User: What surface does this minibinder cover on its target, a GGDEF domain-containing protein from Anaerostipes?

Target sequence: MNFIIIYYLVINYKNINDLKEIAYMDSLTGLKNRNSLFHEAQELIRKNQRFYLIFIDLDCFKQVNDLYGHLAGDEYLCVFAGKTEKFLKNQGMLYRMSGDEFICLFMGKAPEEFLEKLSHLSFSVTDCYIPFKGCSAGSAVFPDDCLSLDKPISLADKKMYRKKNKKHSC

Starting binder: DDDDFVEELEETLEDLRDEAAEFGPEAKRFADFAFDFIKEFAKNLSPEEVSQFVKFLKKALKAYFKARRRRQ

Folding the sequences together gives this model.
Amino acid sequence: MNFIIIYYLVINYKNINDLKEIAYMDSLTGLKNRNSLFHEAQELIRKNQRFYLIFIDLDCFKQVNDLYGHLAGDEYLCVFAGKTEKFLKNQGMLYRMSGDEFICLFMGKAPEEFLEKLSHLSFSVTDCYIPFKGCSAGSAVFPDDCLSLDKPISLADKKMYRKKNKKHSC
Amino acid sequence: DDDDFVEELEETLEDLRDEAAEFGPEAKRFADFAFDFIKEFAKNLSPEEVSQFVKFLKKALKAYFKARRRRQ
């Protein structure tokens, strides 16, 4: 009976999974991190698979931290991440880059519905009643934008997705 | 010739960083990410594939920079 061998195999398997989690996951939000994005975007490009790259940052997030503290800011990030993932469903993946910066790989046909939901996203952090102050997003589509797409199409997509409102003027 | 490609790549990335600085620290951090991504990407792909991806990221970042400008 090789219980000692089985024990070491289980321990090593667990250690490998823990290292992968640290290397590829954001511990605060549970989202994939920038290392995951590098790997997964390279896979999409190698497959020549069409996708949108969407840059997202939270408006006025420094002021959320300054006014309400880092614990409230951390909850704010987690709520944003969870709701944004819900908008994506099976159509894409959300990654946390750093701080209040996120990137989405969107593999669905039309990100306009997602970006519209994102532009109307509303929530409050329940402990502090901190309203969501909005986000800014910009996107491009691979490979179309590196071959044939011109900027008028990109501008129209950004205008449609980004709603200017009073909360952007912190 | 490979040296020419590397020099054009670095110049393009530096121009993007300079442009991003006008739009605030968030835009600069996304440009910094694009630097890191392209450097990591270049390790595994041909110069043509990297060039194509650089053009794509440049368009994505410029789209983002324009969105930030209108917010101002």

Advisor: The site spans a helix, several strands and neighbouring loops, mixing hydrophobic side chains with charged ones. The 72-residue starting binder cannot be placed reliably on the target. All structures and binding changes here are computed predictions, not observations.

User: What does N44E/K62R do to that binder?

Advisor: Predicted affinity increases, making this candidate the incumbent, the best design so far and the base for further substitutions. The binder now has a credible placement, with Glu44 in its second helix grazing target Gln42 and Arg46. Arg62, in its third helix, finds no lasting partner. An acid near target Arg46 may be favorable, but neither substitution is tested alone.

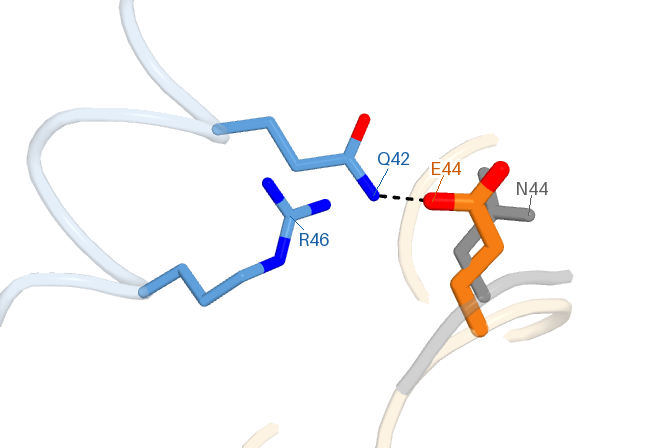
N44E beside target Gln42 and Arg46, with the old side chain gray, the new one orange and target residues blue. The close-ups each come from a single predicted structure, whose polar contacts are dashed; the description keeps to bonds found in a majority of the models.

User: What about R68K, in the third helix?

Advisor: It is predicted to be helpful and is kept. Both arginine and lysine form a salt bridge with target Asp57, so the contacts do not explain the preference.

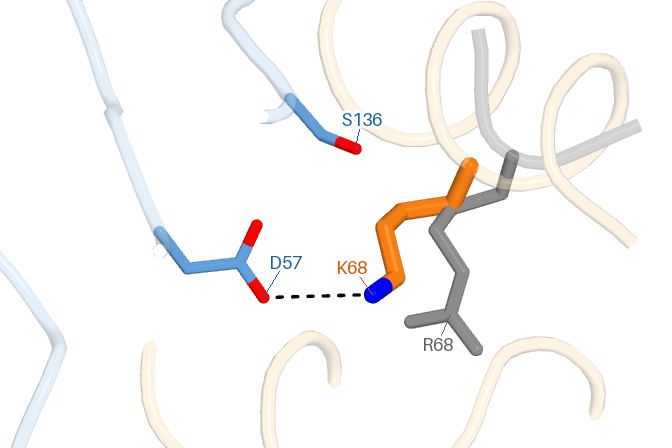
R68K with target Asp57 and Ser136.

User: How does Y64G/K68Q compare?

Advisor: The modelled interaction gets much weaker, and the incumbent stays. Binder Tyr64 lies against target Phe55 and Asp57 and hydrogen-bonds to that aspartate, which also pairs with binder Lys68. Glycine removes the ring and hydroxyl, glutamine removes the charge, and the candidate has no reliable placement. Either loss could contribute.

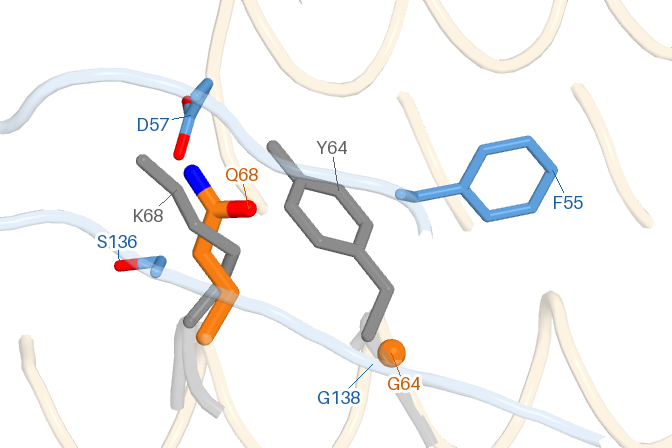
Y64G/K68Q laid onto the earlier pose, near target Phe55 and Asp57.

User: And Y64R/K66E, in the same helix?

Advisor: This is expected to be a far weaker binder and is dropped. In the incumbent, Tyr64 meets target Phe55 and Asp57, while Lys66 rests on target Tyr161; the candidate's placement is uncertain. Arginine could in principle pair with an aspartate, but may be a poor substitute for an aromatic ring beside phenylalanine. The accompanying charge reversal clouds that inference.

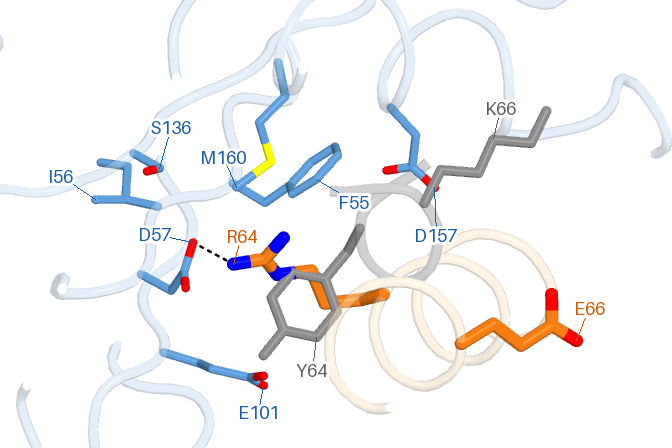
Y64R/K66E with target residues including Phe55, Asp57 and Met160.

User: What happens with F33M, in the second helix?

Advisor: Predicted affinity decreases, so binder Phe33 stays. Its ring touches target Arg34, Leu37, Phe38, Phe55, Met97 and Ile103, whereas methionine retains only Met97. A broad ring probably fills this largely hydrophobic patch better than a slender chain. A new hydrogen bond from binder Arg71 to the backbone of target Cys135 does not make up the difference.

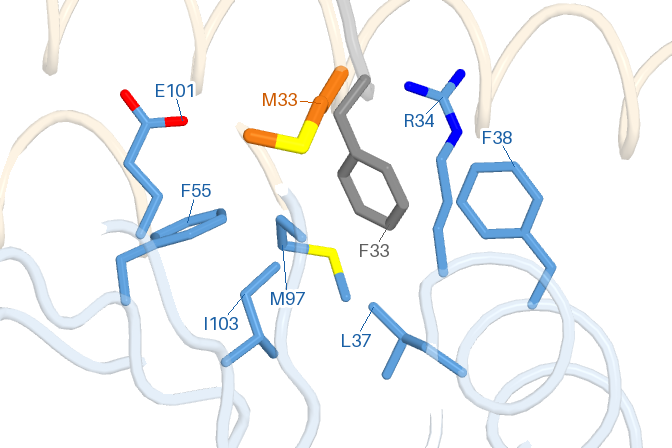
F33M among target Arg34, Leu37, Phe38, Phe55, Met97 and Ile103.

User: How does Q52A fare?

Advisor: The modelled interaction gets stronger, and Ala52 joins the incumbent. This third-helix position touches target Cys146 before and after, so the contacts offer no clear reason. Alanine's preference for helices might contribute.

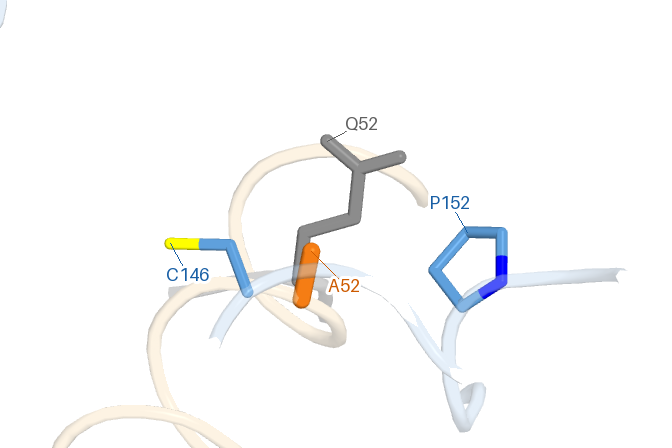
Q52A near target Cys146 and Pro152, with the old binder laid onto the new pose.

User: What about another alanine in that helix, L57A?

Advisor: It is predicted to be very harmful and is rejected. Binder Leu57 only brushes target Leu53 and Phe55, yet with alanine the binder cannot be positioned with confidence. Such light contacts hardly explain the loss; perhaps leucine also supports the binder's own fold.

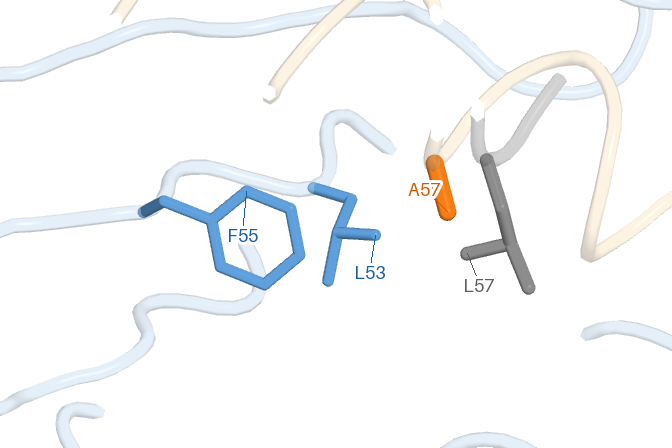
L57A beside target Leu53 and Phe55.

User: What does K66E do alone?

Advisor: It is predicted to be harmless but brings no gain, so the incumbent stands. Neither side chain holds a contact with the target here, although binder Ala60 loses touch with target Ser139. This suggests that Y64R drove the earlier Y64R/K66E loss, albeit in a slightly different background.

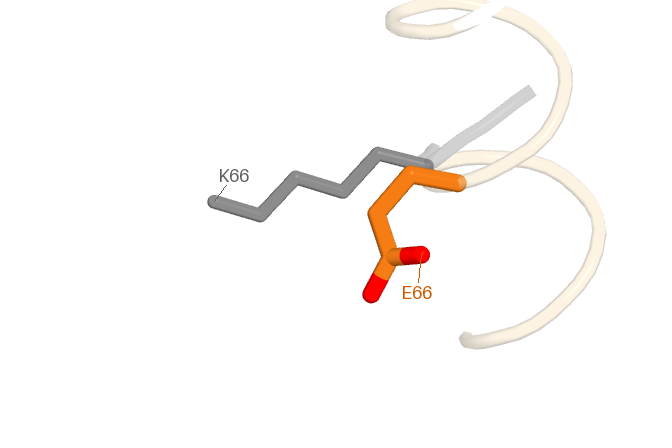
K66E, with no target residue close enough to be drawn.

User: And F23Q/F41V?

Advisor: Predicted affinity decreases sharply, and the pair is discarded. Binder position 23, in the first helix, has no persistent target partner either way. In the second helix, Phe41 reaches target Gln42 and Ile45, but valine reaches only Gln42, and binder Phe37 also loses Ile45. Uncovering that hydrophobic residue may be costly in this candidate, though F23Q could instead disturb the fold.

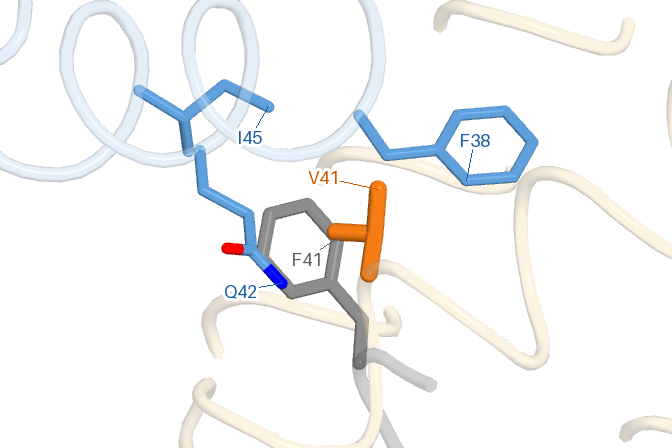
F41V with target Phe38, Gln42 and Ile45.

User: How about F41L/S51Y?

Advisor: This candidate is expected to be a much weaker binder, leaving the incumbent in place. Binder Leu41 keeps target Ile45 but loses Gln42. In the third helix, Ser51 skims target Ile153, whereas tyrosine lies against target Pro152 and Lys158; binder Phe53 also gains target Cys146. Added contacts do not guarantee improvement, and these do not reveal which substitution is responsible.

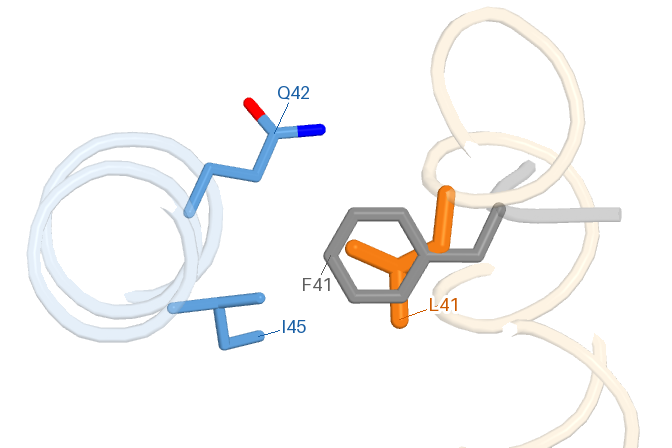
F41L beside target Gln42 and Ile45.

User: What comes of F41V/F56V/K59R?

Advisor: Predicted affinity increases, and all three are carried forward. The binder shifts, and its position 41 exchanges packing against target Gln42 and Ile45 for a backbone hydrogen bond with Gln42. In the third helix, Val56 keeps target Ala140, Val141 and Phe142 and adds Asp144, giving up Phe51, Leu53, Asp145 and Cys146. Binder Lys59 touches target Ala140 and forms a salt bridge with Asp145, whereas arginine pairs with Asp144.

Elsewhere, binder Phe37 moves from target Ile45 to Leu37, and binder Glu44 and Leu45 settle against target Gln42. Binder Glu44 loses its salt bridge to target Arg46, and binder Ala52 leaves target Cys146. The smaller side chains may permit a different fit, but no single substitution can take the credit.

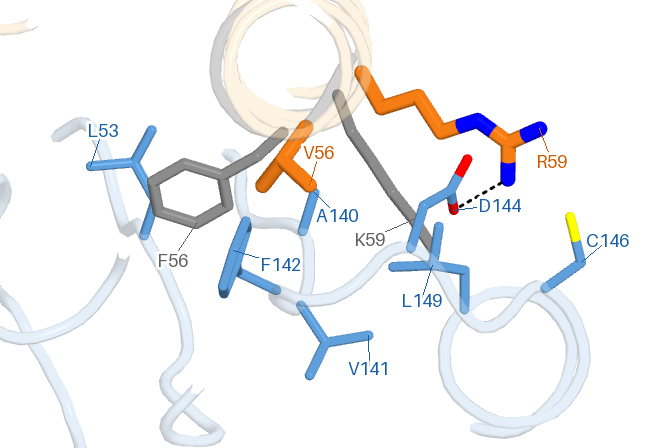
F56V/K59R near target Ala140, Val141, Phe142 and Asp144, with the old binder laid onto the new pose.

User: What is the effect of G24P/A27E?

Advisor: The modelled interaction gets weaker, so neither is kept. Binder positions 24, in a loop, and 27, in the second helix, make no sustained target contact before or after. Binder Glu26 loses its packing against target Asp57, along with its proximity to the like charges of Asp57 and Asp100, while binder Glu44 gains a backbone hydrogen bond with target Arg46. These mixed changes settle little; proline may strain a turn that glycine accommodates.

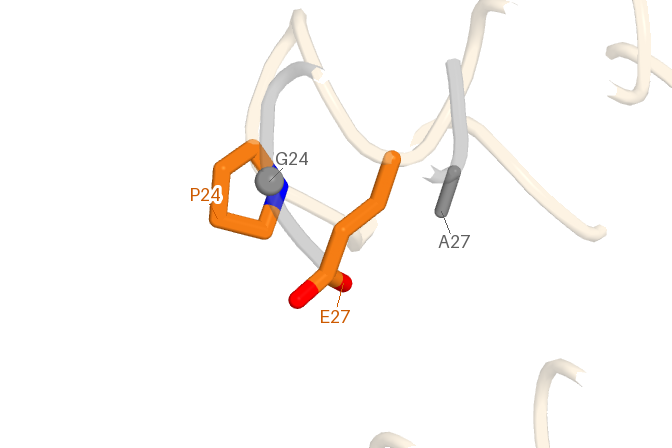
G24P/A27E, with no target residue near enough to show.

User: And A60L/L61M, in the third helix?

Advisor: The pair is predicted to be harmful and is set aside. Binder Ala60 sits against target Leu53, Phe55, Ser139 and Ala140; leucine trades Ala140 for Gly138. Methionine loses the contact that binder Leu61 makes with target Phe55. Binder Phe33 and Phe37 gain target Phe55 and Leu53 respectively, while binder Glu26 leaves target Asp57 and Asp100. Extra bulk at position 60 may disturb a close fit, though the loss at 61 could matter too.

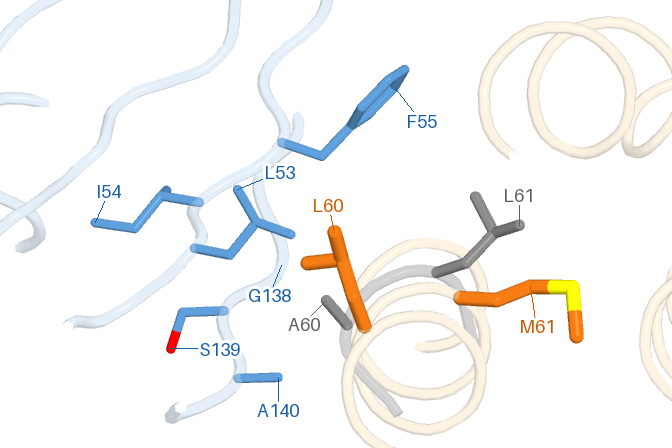
A60L/L61M with target Leu53, Phe55, Gly138, Ser139 and Ala140.

User: How does R29T/F30W/F53M do?

Advisor: Predicted affinity decreases greatly, and the incumbent holds. In the binder's second helix, Arg29 forms a salt bridge with target Glu101, and Phe30 nestles against target Phe55, Ile56, Glu101 and Ile103. In its third, Phe53 meets target Ile45 and Leu53. With a charge removed, one ring enlarged and another lost, no dependable placement emerges, and the effects cannot be separated.

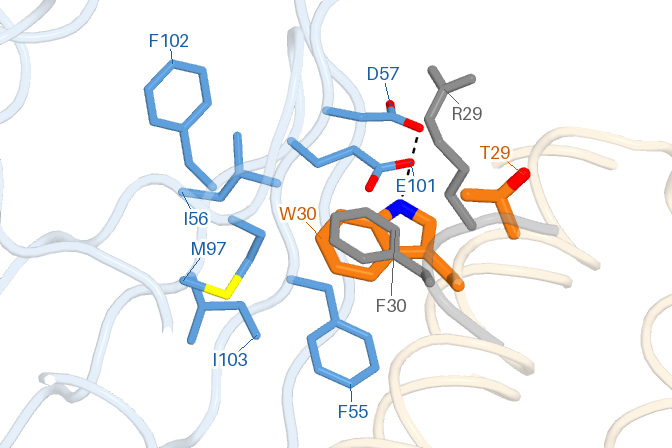
R29T/F30W among target residues including Phe55, Ile56, Glu101 and Ile103.

User: What about E49Q/K66E?

Advisor: This is expected to be a stronger binder and becomes the incumbent. In the third helix, Glu49 only grazes target Ile45 and Arg46, whereas glutamine hydrogen-bonds to the Arg46 backbone. Binder position 66, previously unengaged, now touches target Pro152, and binder Tyr64 adds target Ala137. Since K66E alone is neutral in an earlier background, glutamine's ability to donate a hydrogen bond is a plausible explanation, but both may contribute here.

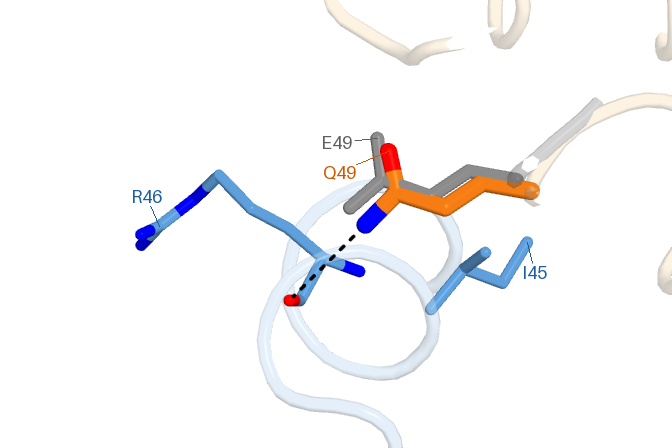
E49Q beside target Ile45 and Arg46.

User: And R29K/E40L, in the second helix?

Advisor: The modelled interaction gets weaker, so the pair is not adopted. Binder Arg29 forms salt bridges with target Asp100 and Glu101, while lysine merely touches Glu101. Binder Leu40 retains target Phe38 but lacks glutamate's backbone hydrogen bond with Gln42. Binder Val41 loses its bond to Gln42 too, and binder Phe33 and Phe37 lose target Arg34 and Leu37 respectively. Arginine's broad charged group may span the neighbouring acids better, though R29K is not tested alone.

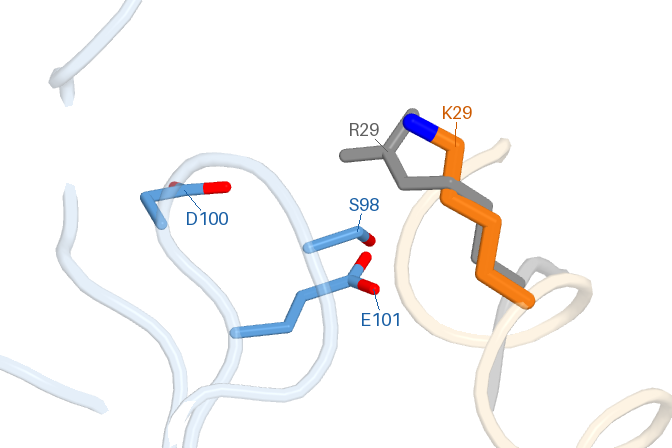
R29K with target Ser98, Asp100 and Glu101.

User: Which design is best overall?

Advisor: The incumbent carrying F41V/N44E/E49Q/Q52A/F56V/K59R/K62R/K66E/R68K, which has a confidently modelled interface and is expected to be a far stronger binder than the start.

Final sequence: DDDDFVEELEETLEDLRDEAAEFGPEAKRFADFAFDFIKEVAKELSPEQVSAFVKVLKRALRAYFEAKRRRQ

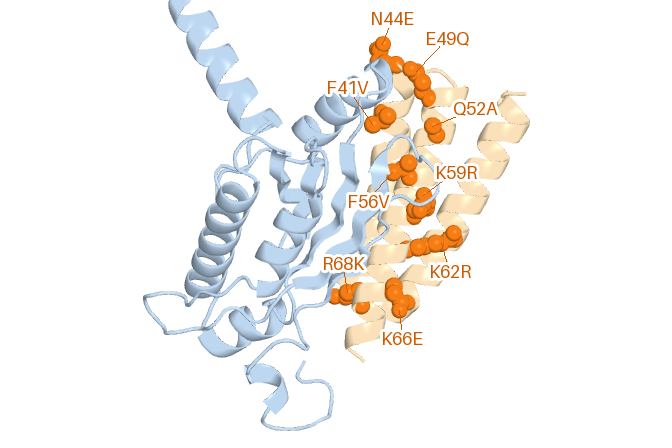
The final complex, with the target pale blue, the binder pale orange and side chains that differ from the start as orange spheres.

User: What does this target want from a binder?

Advisor: The predictions favor two helices covering the hydrophobic surface around target Leu37, Phe38, Leu53, Phe55 and Ile103. On the binder, that means aromatic rings at 30, 33, 37, 53 and 64, leucines at 57 and 61, and probably a small residue at 60. Phe33 and Leu57 have support from single substitutions; the rest rely on contacts or combined changes.

Around that centre, the models favor positive side chains facing target acids: binder Arg29 with Asp100 and Glu101, Arg59 with Asp144 and Asp150, Lys68 with Asp57, and Arg71 with Asp59. A hydrogen-bond donor at binder position 49 appears to suit the backbone of target Arg46.

They argue against trimming binder Phe33 or Leu57, replacing Tyr64, or assuming that lysine and arginine are interchangeable. More tentatively, they discourage bulk at 60 and proline at 24. Valines at 41 and 56 are favored together with Arg59, but should not be assumed to help separately.